The target is the biotin carboxyl carrier protein of acetyl-CoA carboxylase from *Caldisericum exile*. Every structure and every outcome described here was computed, not measured in a laboratory.

Target sequence: MRNRDSISKEIKDIVDLAKENGILELNLEIGDLKLHLKFKEGEVLEENINKKPSLPANNIEQNATETKSNVFLVKSPLVGTFYRKPNPNAKPFVEVGDIVEKGQTLCIVETMKIMNEIIAERKGKITKILVEDGAMVEVETPLFEIEEIYED

Starting binder sequence: NEESEESILFGFDFRELKENIRAYIRNRRFYRRLVKQGPSPNYSAEELRRLRRQLREMFRRLQEGFRELIEALRRAAQ

Predicted complex (target, then binder):
Amino acid sequence: MRNRDSISKEIKDIVDLAKENGILELNLEIGDLKLHLKFKEGEVLEENINKKPSLPANNIEQNATETKSNVFLVKSPLVGTFYRKPNPNAKPFVEVGDIVEKGQTLCIVETMKIMNEIIAERKGKITKILVEDGAMVEVETPLFEIEEIYED
Amino acid sequence: NEESEESILFGFDFRELKENIRAYIRNRRFYRRLVKQGPSPNYSAEELRRLRRQLREMFRRLQEGFRELIEALRRAAQ
């Protein structure tokens, strides 16, 4: 059990962290090892996506007219590493001054080696890029400043 | 001083698994807050569905990490 005390602590820390946060149910019996692993990822992730917005103004039926003051921030929805390029040898997805369309990829936030594309939700012009390539970001870190462009 | 079985477990990247769990928890917590609030100009229903898919993929990566840990524990016990 010599070095096993240190390993047991690491395992306990990992299991406690996962159990406390509802990630899994795990029953381990070491010594004639018996494993009982049950992942308990909540299915609640699906619900409420089509729910009406809950911003302070619960009514969003008002259409704002096109204005130059309709500048908004694109923020990271994920913790990870910010990348401007799809790979080291490519051009950046966007540059300051570029006009982006709805659905256009702006950057990648890499989490757990998964390349998560961040998409423009609205048409607009990139006025600022607020994070340096390769920098760590947290949820809600501002990534881009965009001047919205209304069409039609 | 590490025995061959303990070396297998010491070779396991406990730090990476812990960091991945923490990142997943923070990402999931934020996603759940967004869903509770509903779609908004910054997070449309389509973007929330994309985040859900990304969170599901992150969870699969965590499952793989735990399976690797459990497999290493099984070998060390044999």
């Amino acid at each position: 059990m010599r070095n096993r005390d240190s390993i047991s602590k690491e395992i306990k820390d990992i299991v406690d962290l996962a159990k406390e946060n509802g990630i899994l149910e795990l029953n381990l019996e070491i010594g004639d090892l018996k494993l009982h692993l049950k992942f308990k990822e909540g299915e609640v992730l699906e619900e409420n996506i089509n729910k009406k917005p809950s911003l302070p103004a619960n009514n969003i039926e008002q259409n704002a007219t096109e204005t130059k003051s309709n500048v908004f921030l694109v923020k990271s929805p994920l913790v990870g590493t910010f990348y401007r390029k799809p790979n080291p040898n490519a051009k950046p997805f966007v540059e300051v001054g570029d006009i982006v369309e709805k659905g256009q990829t702006l950057c990648i936030v890499e989490t757990m080696k998964i390349m998560n594309e961040i998409i423009a939700e609205r048409k607009g012009k990139i006025t600022k890029i607020l994070v340096e390539d390769g920098a760590m970001v947290e949820v809600e870190t501002p990534l881009f400043e965009i001047e919205e462009i209304y069409e039609d | 001083n590490e025995e061959s079985e303990e070396s297998i477990l010491f070779g396991f990247d406990f730090r990476e698994l812990k960091e991945n769990i923490r990142a997943y928890i923070r990402n999931r917590r934020f996603y759940r807050r967004l869903v509770k609030q509903g779609p908004s100009p910054n997070y449309s229903a389509e973007e929330l569905r994309r985040l859900r898919r990304q969170l599901r993929e992150m969870f699969r990566r965590l499952q793989e990490g735990f399976r690797e840990l459990i497999e290493a524990l099984r070998r060390a016990a044999q």

The first variant carried three substitutions in the binder: asparagine 42 to glutamine, glutamate 47 to tyrosine and phenylalanine 59 to glutamate. Together they were predicted to be helpful, and all three were carried into the new parent. Glu47, on the second helix, had sat close to the target's Glu121, two negative charges side by side. Tyr47 instead rested against the target's Pro77 and Glu121, and the binder's Arg50 now formed a salt bridge with Glu121. Relief of that repulsion may have contributed. The other two changes gave up contacts: Gln42 lost Asn42's hydrogen bond to the target's Arg122, and Glu59 kept only Phe39 of the three target residues that Phe59 had touched. The gain cannot be divided among the three.

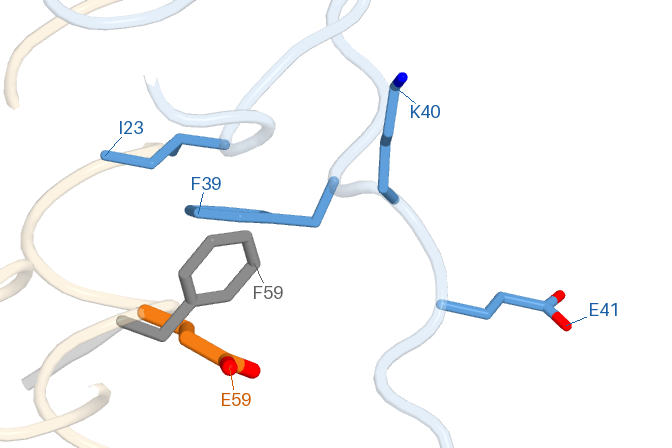
Phenylalanine 59 to glutamate, with the old side chain in gray, the new one in orange and the target's Ile23, Phe39, Lys40 and Glu41 in blue. Only one of the repeated predictions is pictured each time, with dashes for its possible hydrogen bonds; the discussion ignores those that don't recur across predictions.

Next came glutamate 6 to aspartate, serine 7 to leucine, alanine 23 to threonine and methionine 58 to glutamine. This variant was also predicted to be helpful, and its four substitutions joined the parent. In the loop before the first helix, Leu7 reached the target's Glu10, where Ser7 had touched nothing. On the first helix, Thr23 kept Ala23's contact with the target's Val79 and added Met112, perhaps because threonine is slightly larger. Gln58, on the second helix, let go of the target's Leu78 but stayed against Thr111, Met112 and Ile114. Residue 6 had no steady contact either way. No single change can claim the credit.

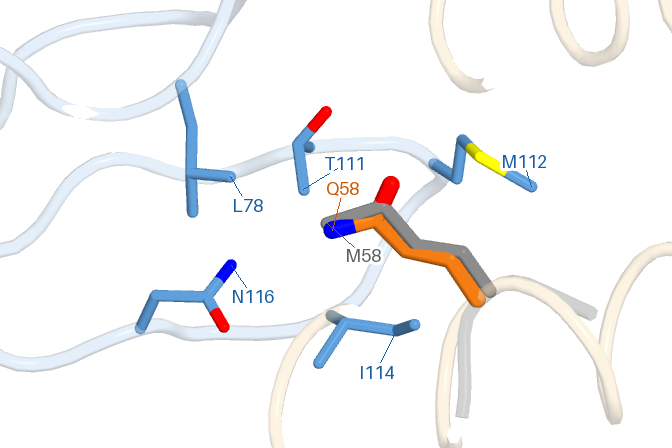
Methionine 58 to glutamine, beside the target's Leu78, Thr111, Met112, Ile114 and Asn116.

Glutamate 2 to glutamine, aspartate 6 to tyrosine and lysine 36 to arginine made up the next variant. It was predicted to be harmless but no improvement, so the parent stayed as it was. Tyr6 settled against the target's Asn3, a contact Asp6 had lacked, while residue 2 remained free of the target. At position 36, near the end of the first helix, arginine kept lysine's positive charge and, like it, made only slight contact. These positions probably lie too far out on the edge to matter much.

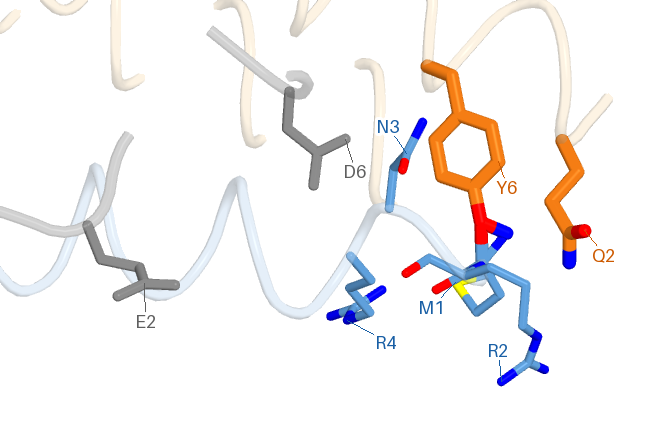
Aspartate 6 to tyrosine and glutamate 2 to glutamine, near the target's Met1, Arg2, Asn3 and Arg4, with the old binder laid onto the new pose.

Arginine 26 to isoleucine, phenylalanine 30 to alanine and alanine 77 to proline were then combined, and the result was predicted to be harmful. The parent was kept. On the first helix, Arg26 had paired with the target's Glu138 while lying along Val79; Ile26 kept only Val79. One turn on, Phe30 had covered the target's Pro77, Val139 and Glu140, and Ala30 reached only Val139. An uncharged side chain cannot replace a salt bridge, nor a small one a broad ring, so both losses may have counted. Pro77 gained only a faint contact with the target's Arg4.

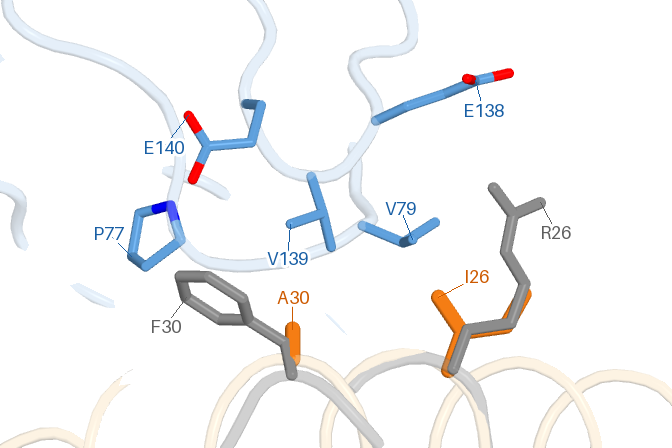
Arginine 26 to isoleucine and phenylalanine 30 to alanine, facing the target's Pro77, Val79, Glu138, Val139 and Glu140.

A variant with leucine 48 to glutamate, arginine 49 to proline, glutamate 59 to methionine and leucine 69 to tyrosine was predicted to be very harmful, and the parent remained in place. All four sites are on the second helix. Leu48's contact with the target's Ile49 faded, Arg49's hydrogen bond to Asn50 disappeared, and Met59 held Phe39 only weakly. Tyr69 did gain a contact with the target's Ile11, but the whole binder shifted. Proline disrupts helices, which may explain part of the damage, though the four changes were not separated.

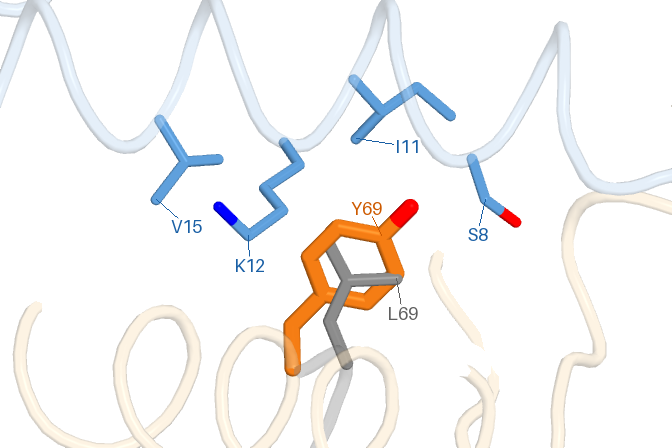
Leucine 69 to tyrosine, next to the target's Ser8, Ile11, Lys12 and Val15.

Phenylalanine 30 to aspartate, arginine 50 to leucine, glutamate 59 to aspartate and alanine 76 to serine were likewise predicted to be very harmful, leaving the parent unchanged. Asp30 touched the target's Val139 but no longer Pro77 or Glu140. Leu50 lost both the salt bridge with Glu121 and the contact with Ile119 that Arg50 had made. The shorter Asp59 had only a light hold on Phe39, Ser76 met nothing, and the binder moved. A small, charged aspartate is probably a poor stand-in for the large aromatic ring at position 30, but the blame is shared.

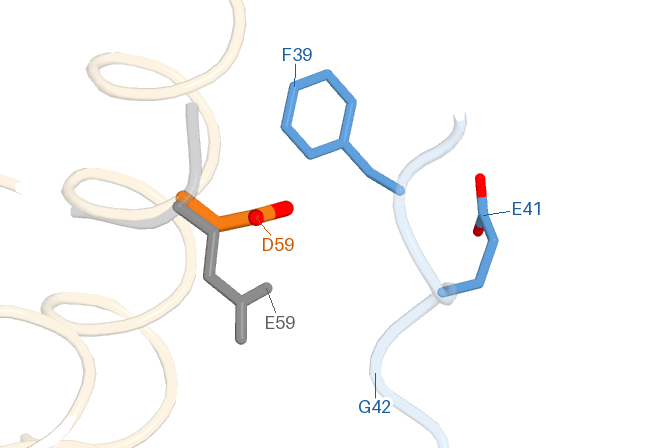
Glutamate 59 to aspartate, beside the target's Phe39, Glu41 and Gly42.

In the next variant, serine 40 became aspartate, tyrosine 47 became asparagine and leucine 62 became glutamine. It was predicted to be harmful, and the parent carried on. Residue 40 stayed clear of the target. Asn47 still lay against Glu121 and gained a hydrogen bond to it, yet Arg50 lost its salt bridge with that same residue. On the second helix, Leu62 had nestled against the target's Phe39 and Met112; Gln62 had only weak contacts. Placing a polar side chain against that greasy surface is a likely cost, though the binder's shift blurs the comparison.

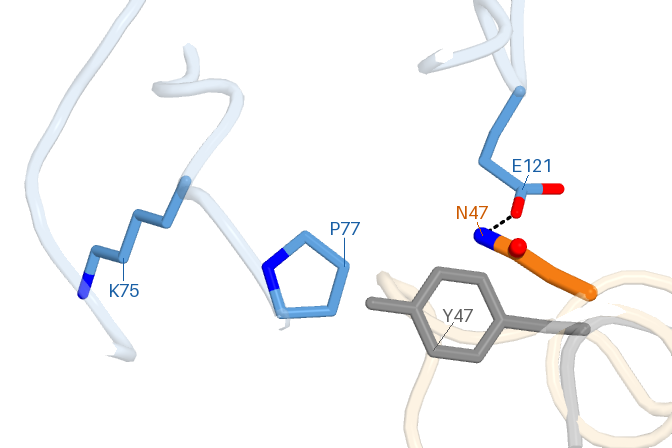
Tyrosine 47 to asparagine, close to the target's Lys75, Pro77 and Glu121.

Position 47 changed again alongside glutamate 2 to serine and phenylalanine 10 to glycine, this time from tyrosine to serine. The prediction was harmless, with no gain to carry forward. Ser47 formed a hydrogen bond to the target's Glu121, as did the binder's Ser44, while Arg50's salt bridge there was lost. Those exchanges may roughly balance. Neither residue 2 nor residue 10 had a steady contact before or after, so even removing a whole aromatic ring at position 10 cost nothing visible.

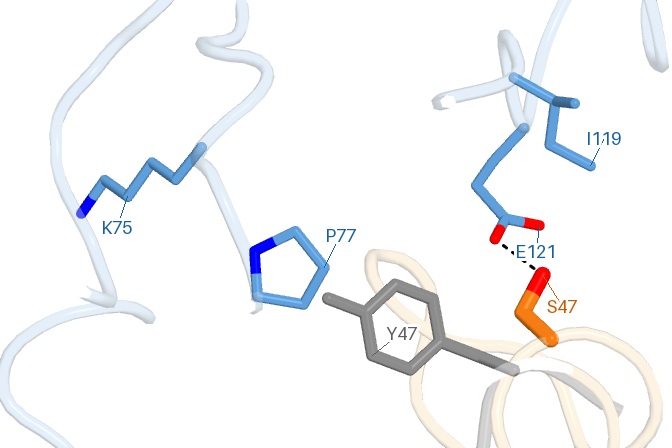
Tyrosine 47 to serine, near the target's Lys75, Pro77, Ile119 and Glu121.

Glutamate 3 to glycine, leucine 62 to phenylalanine, phenylalanine 66 to tyrosine and leucine 69 to isoleucine came as a group. They were predicted to be very harmful, and the parent was retained. Phe66, on the second helix, had filled a hydrophobic spot formed by the target's Ile14, Leu24 and Leu37. Tyr66 ended up against Leu26 and Leu28 instead, and the binder shifted. Phe62 kept Met112 but lost Phe39. Tyrosine's polar hydroxyl may be unwelcome in such greasy surroundings, although no one change was isolated.

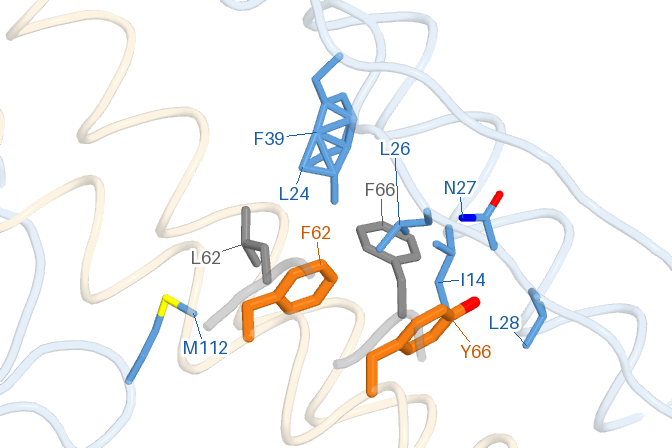
Leucine 62 to phenylalanine and phenylalanine 66 to tyrosine, among the target's Ile14, Leu24, Leu26, Asn27, Leu28, Phe39 and Met112.

Glutamate 3 to arginine, isoleucine 21 to histidine, leucine 48 to arginine and leucine 62 to phenylalanine were predicted to be harmful together, so the parent again stood. On the first helix, Ile21 had pressed against the target's Leu17; His21 found no steady partner. Arg48 likewise lost Leu48's contact with Ile49, and Phe62 was left with a weak hold on Met112. Polar or charged groups are poor substitutes for hydrophobic ones at such contacts, which may be part of the reason. The binder also shifted, and Lys18 lost its salt bridge with the target's Glu10.

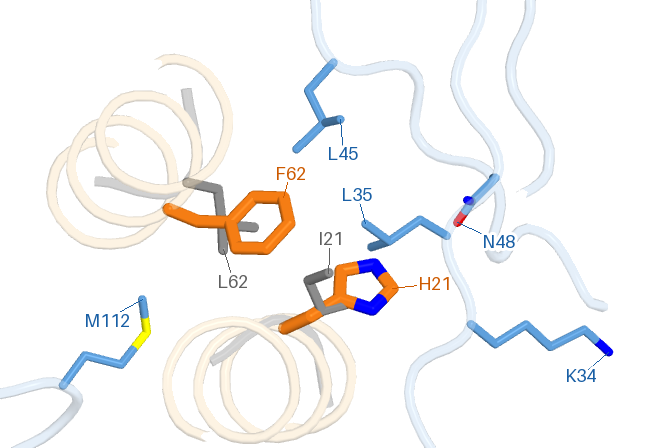
Isoleucine 21 to histidine and leucine 62 to phenylalanine, with the target's Lys34, Leu35, Leu45, Asn48 and Met112 and the old binder laid onto the new pose.

A variant with proline 39 to glutamate, arginine 49 to asparagine and arginine 61 to lysine was predicted to be harmless, without displacing the parent. Pro39, in the loop between the helices, had touched the target's Ile49 and Lys51; Glu39 only grazed Asn58. Asn49 lost the hydrogen bond to Asn50. Lys61 kept its contact with Met112 but not Arg61's hydrogen bond to that residue's backbone. The contacts alone would suggest a penalty, and they do not explain why none was predicted.

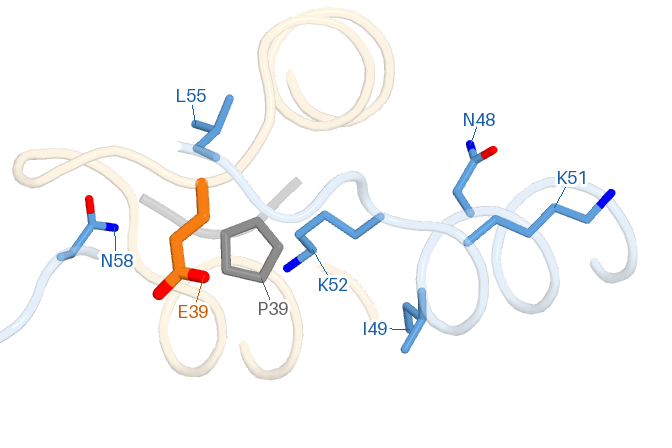
Proline 39 to glutamate, beside the target's Asn48, Ile49, Lys51, Lys52, Leu55 and Asn58.

Phenylalanine 10 to histidine, arginine 56 to proline and glutamate 59 to glutamine followed. The combination was predicted to be harmful, and the parent did not change. Gln59 exchanged Phe39 for the target's Glu41, gaining a hydrogen bond there, while residue 10 still met nothing. Arg56 had made only slight contact with Glu41, so its lost contact seems too small to account for the result. Proline's tendency to break a helix is a more plausible cause.

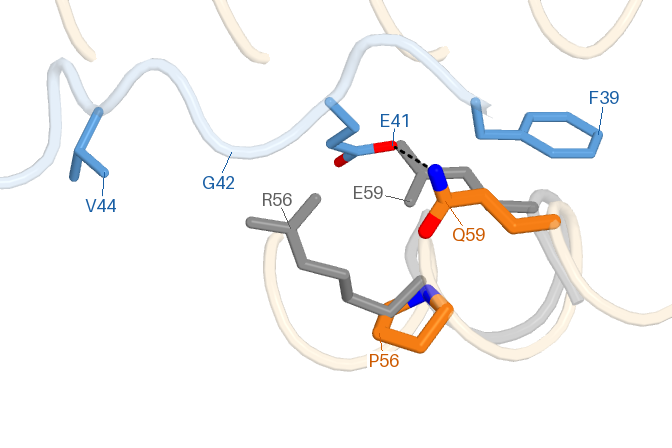
Glutamate 59 to glutamine and arginine 56 to proline, facing the target's Phe39, Glu41, Gly42 and Val44.

Threonine 23 to phenylalanine, asparagine 27 to glutamine, glutamine 37 to asparagine and glutamine 42 to asparagine were predicted to be very harmful as a set, and the parent was kept. Phe23 still touched the target's Val79 but lost Met112. Gln27 stayed against Leu78 and Val79 without Asn27's hydrogen bond to the backbone of Val79. Residues 37 and 42 had no steady contacts in either version. The first helix may have little room for a large ring at position 23, but the longer side chain at 27 is an equal suspect.

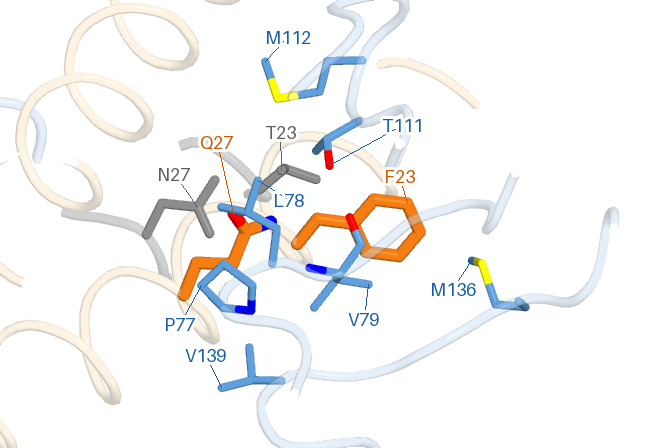
Threonine 23 to phenylalanine and asparagine 27 to glutamine, near the target's Pro77, Leu78, Val79, Thr111, Met112, Met136 and Val139.

Four tyrosines were then introduced, replacing aspartate 6, asparagine 20, proline 41 and glutamine 58. This was predicted to be very harmful, and the parent survived intact. The model could not place the binder reliably, so the new contacts cannot be read. In the parent, Asn20 and Gln58 both lay against the target's Met112, and two bulky rings may be too much for that shared space. Tyrosine at position 6 had been tolerated in an earlier variant, which makes it a less likely culprit.

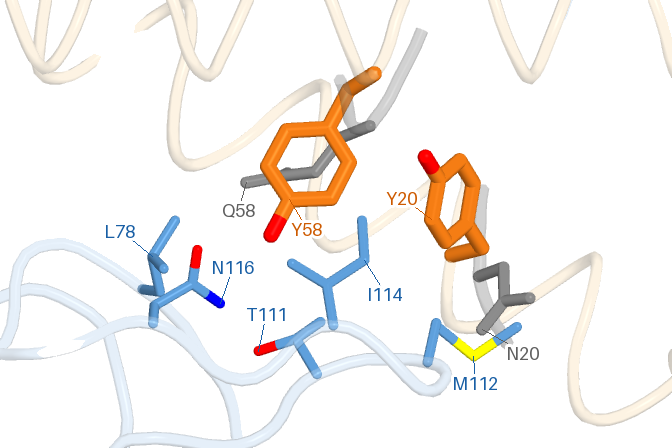
Glutamine 58 to tyrosine and asparagine 20 to tyrosine, beside the target's Leu78, Thr111, Met112, Ile114 and Asn116.

Phenylalanine 10 to tryptophan, glutamine 37 to methionine and arginine 49 to histidine were predicted to be harmless, and the parent went forward unaltered. His49 preserved the hydrogen bond to the target's Asn50 and added contact with Ile49, which may have offset small losses elsewhere, such as Glu59's contact with Phe39. Trp10 touched nothing steadily, and Met37 only skimmed Leu55.

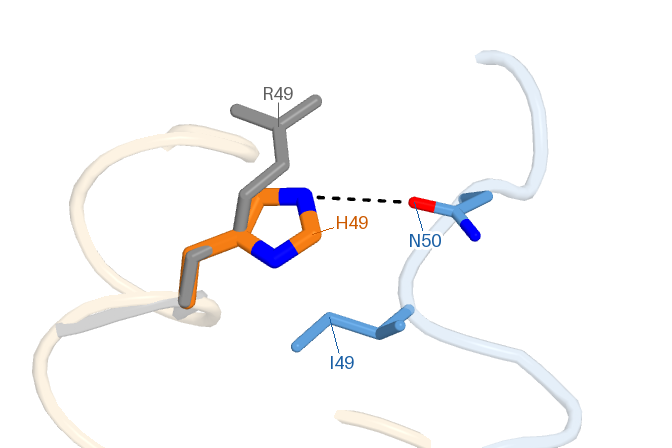
Arginine 49 to histidine, next to the target's Ile49 and Asn50.

Isoleucine 25 to valine, arginine 28 to valine, alanine 45 to proline and leucine 62 to valine formed a variant predicted to be very harmful, so the parent held. Val25 kept the target's Asn21 but lost Ile23. Val28 could not make Arg28's hydrogen bond to the backbone of Asn21, Pro45 lost Ala45's contact with Ile49, and Val62 had only a slight contact with Ile23. Shorter side chains at 25 and 62 may simply have filled the surface less well, though the binder also shifted.

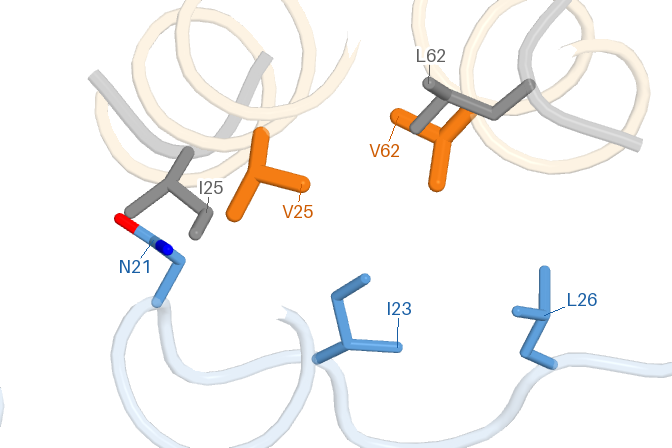
Isoleucine 25 to valine and leucine 62 to valine, with the target's Asn21, Ile23 and Leu26 and the old binder laid onto the new pose.

With glutamate 3 to leucine, leucine 9 to serine and tyrosine 47 to phenylalanine, the prediction was harmless and the parent was unchanged. Phe47 moved its contact from the target's Glu121 to Pro77. That is reasonable for a ring without a hydroxyl, since proline offers a nonpolar surface. Residues 3 and 9 had no steady contact before or after.

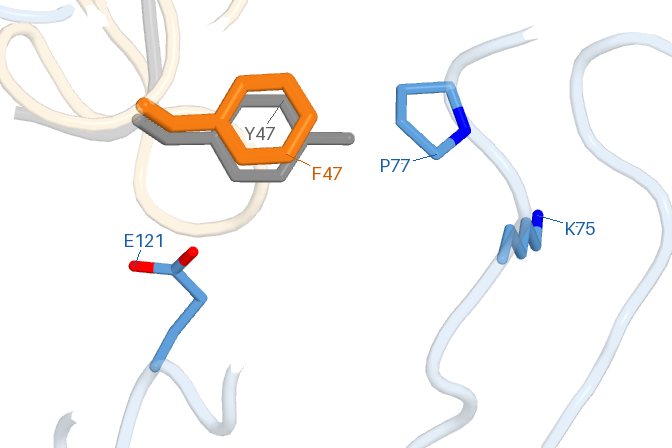
Tyrosine 47 to phenylalanine, close to the target's Lys75, Pro77 and Glu121.

Leucine 7 to phenylalanine, leucine 9 to glycine and glutamate 57 to leucine were also predicted to be harmless, and the parent was not replaced. Phe7 gave up the target's Glu10 for a faint contact with Asn3. Leu57, on the second helix, lay against Ile114 just as Glu57 had, so the loss of its charge appeared to matter little. Residue 9 was again clear of the target.

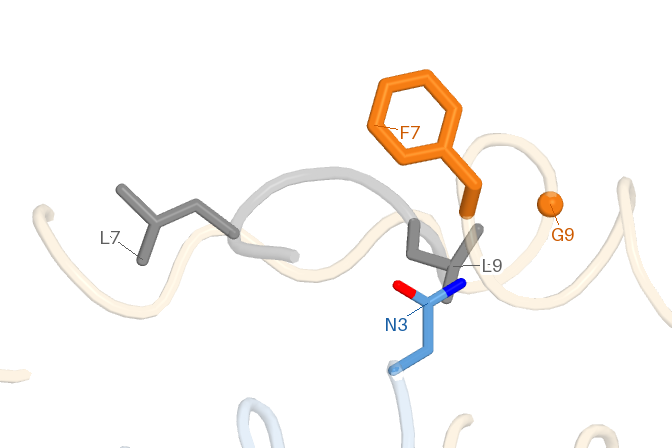
Leucine 7 to phenylalanine and leucine 9 to glycine, near the target's Asn3, with the old binder laid onto the new pose.

The best design overall was therefore the parent formed by the second variant. It differs from the start by Asp6, Leu7, Thr23, Gln42, Tyr47, Gln58 and Glu59, and is predicted to be better than the starting binder.

Final binder sequence: NEESEDLILFGFDFRELKENIRTYIRNRRFYRRLVKQGPSPQYSAEYLRRLRRQLREQERRLQEGFRELIEALRRAAQ

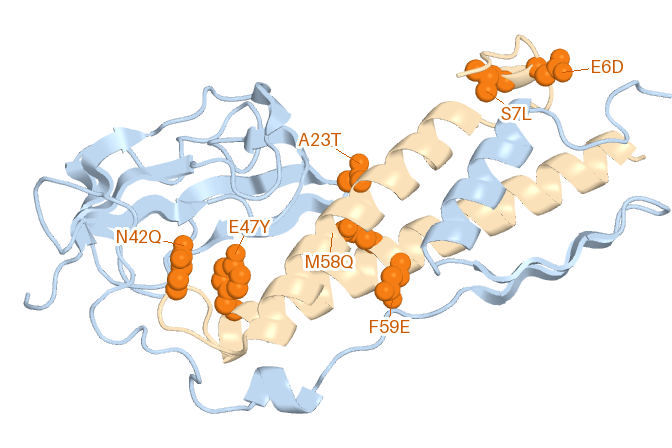
The whole final complex, with the target in pale blue, the binder in pale orange and the side chains that differ from the start as orange spheres.

The predictions favor a binder whose two helices meet the target with a hydrophobic center and a charged, polar rim. On the second helix, Leu62 and Phe66 face the target's Phe39, Met112, Ile14, Leu24 and Leu37. Every variant that altered Leu62, whether to something polar, larger or smaller, was predicted to be harmful, though always in company, so leucine is the safest choice there. Phe66 deserves similar caution, on the evidence of one combined variant. On the first helix, Ile21 and Ile25 appear to suit the target's Leu17, Asn21 and Ile23, and Phe30 covers Pro77, Val139 and Glu140. Both replacements of Phe30, one small and one charged, appeared in harmful combinations.

Around the rim, the target's acidic residues favor positive partners: Arg26 for Glu138, Arg33 for Glu140 and Arg50 for Glu121. Arg50's pairing is not indispensable, since one harmless variant lost it. Near Glu121, position 47 is best left without a negative charge; tyrosine, phenylalanine and serine all appeared in helpful or harmless variants. Close to Met112, a modest threonine at 23 and glutamine at 58 are favored, and large rings there are a risk.

Proline within the second helix is best avoided, as both 49 and 56 suggest, while histidine or asparagine at 49 was tolerated. Positions 2, 9 and 10 have little steady contact and seem forgiving, so changes there are unlikely to gain much. Because the substitutions were tested in groups, these are preferences to weigh rather than proven rules.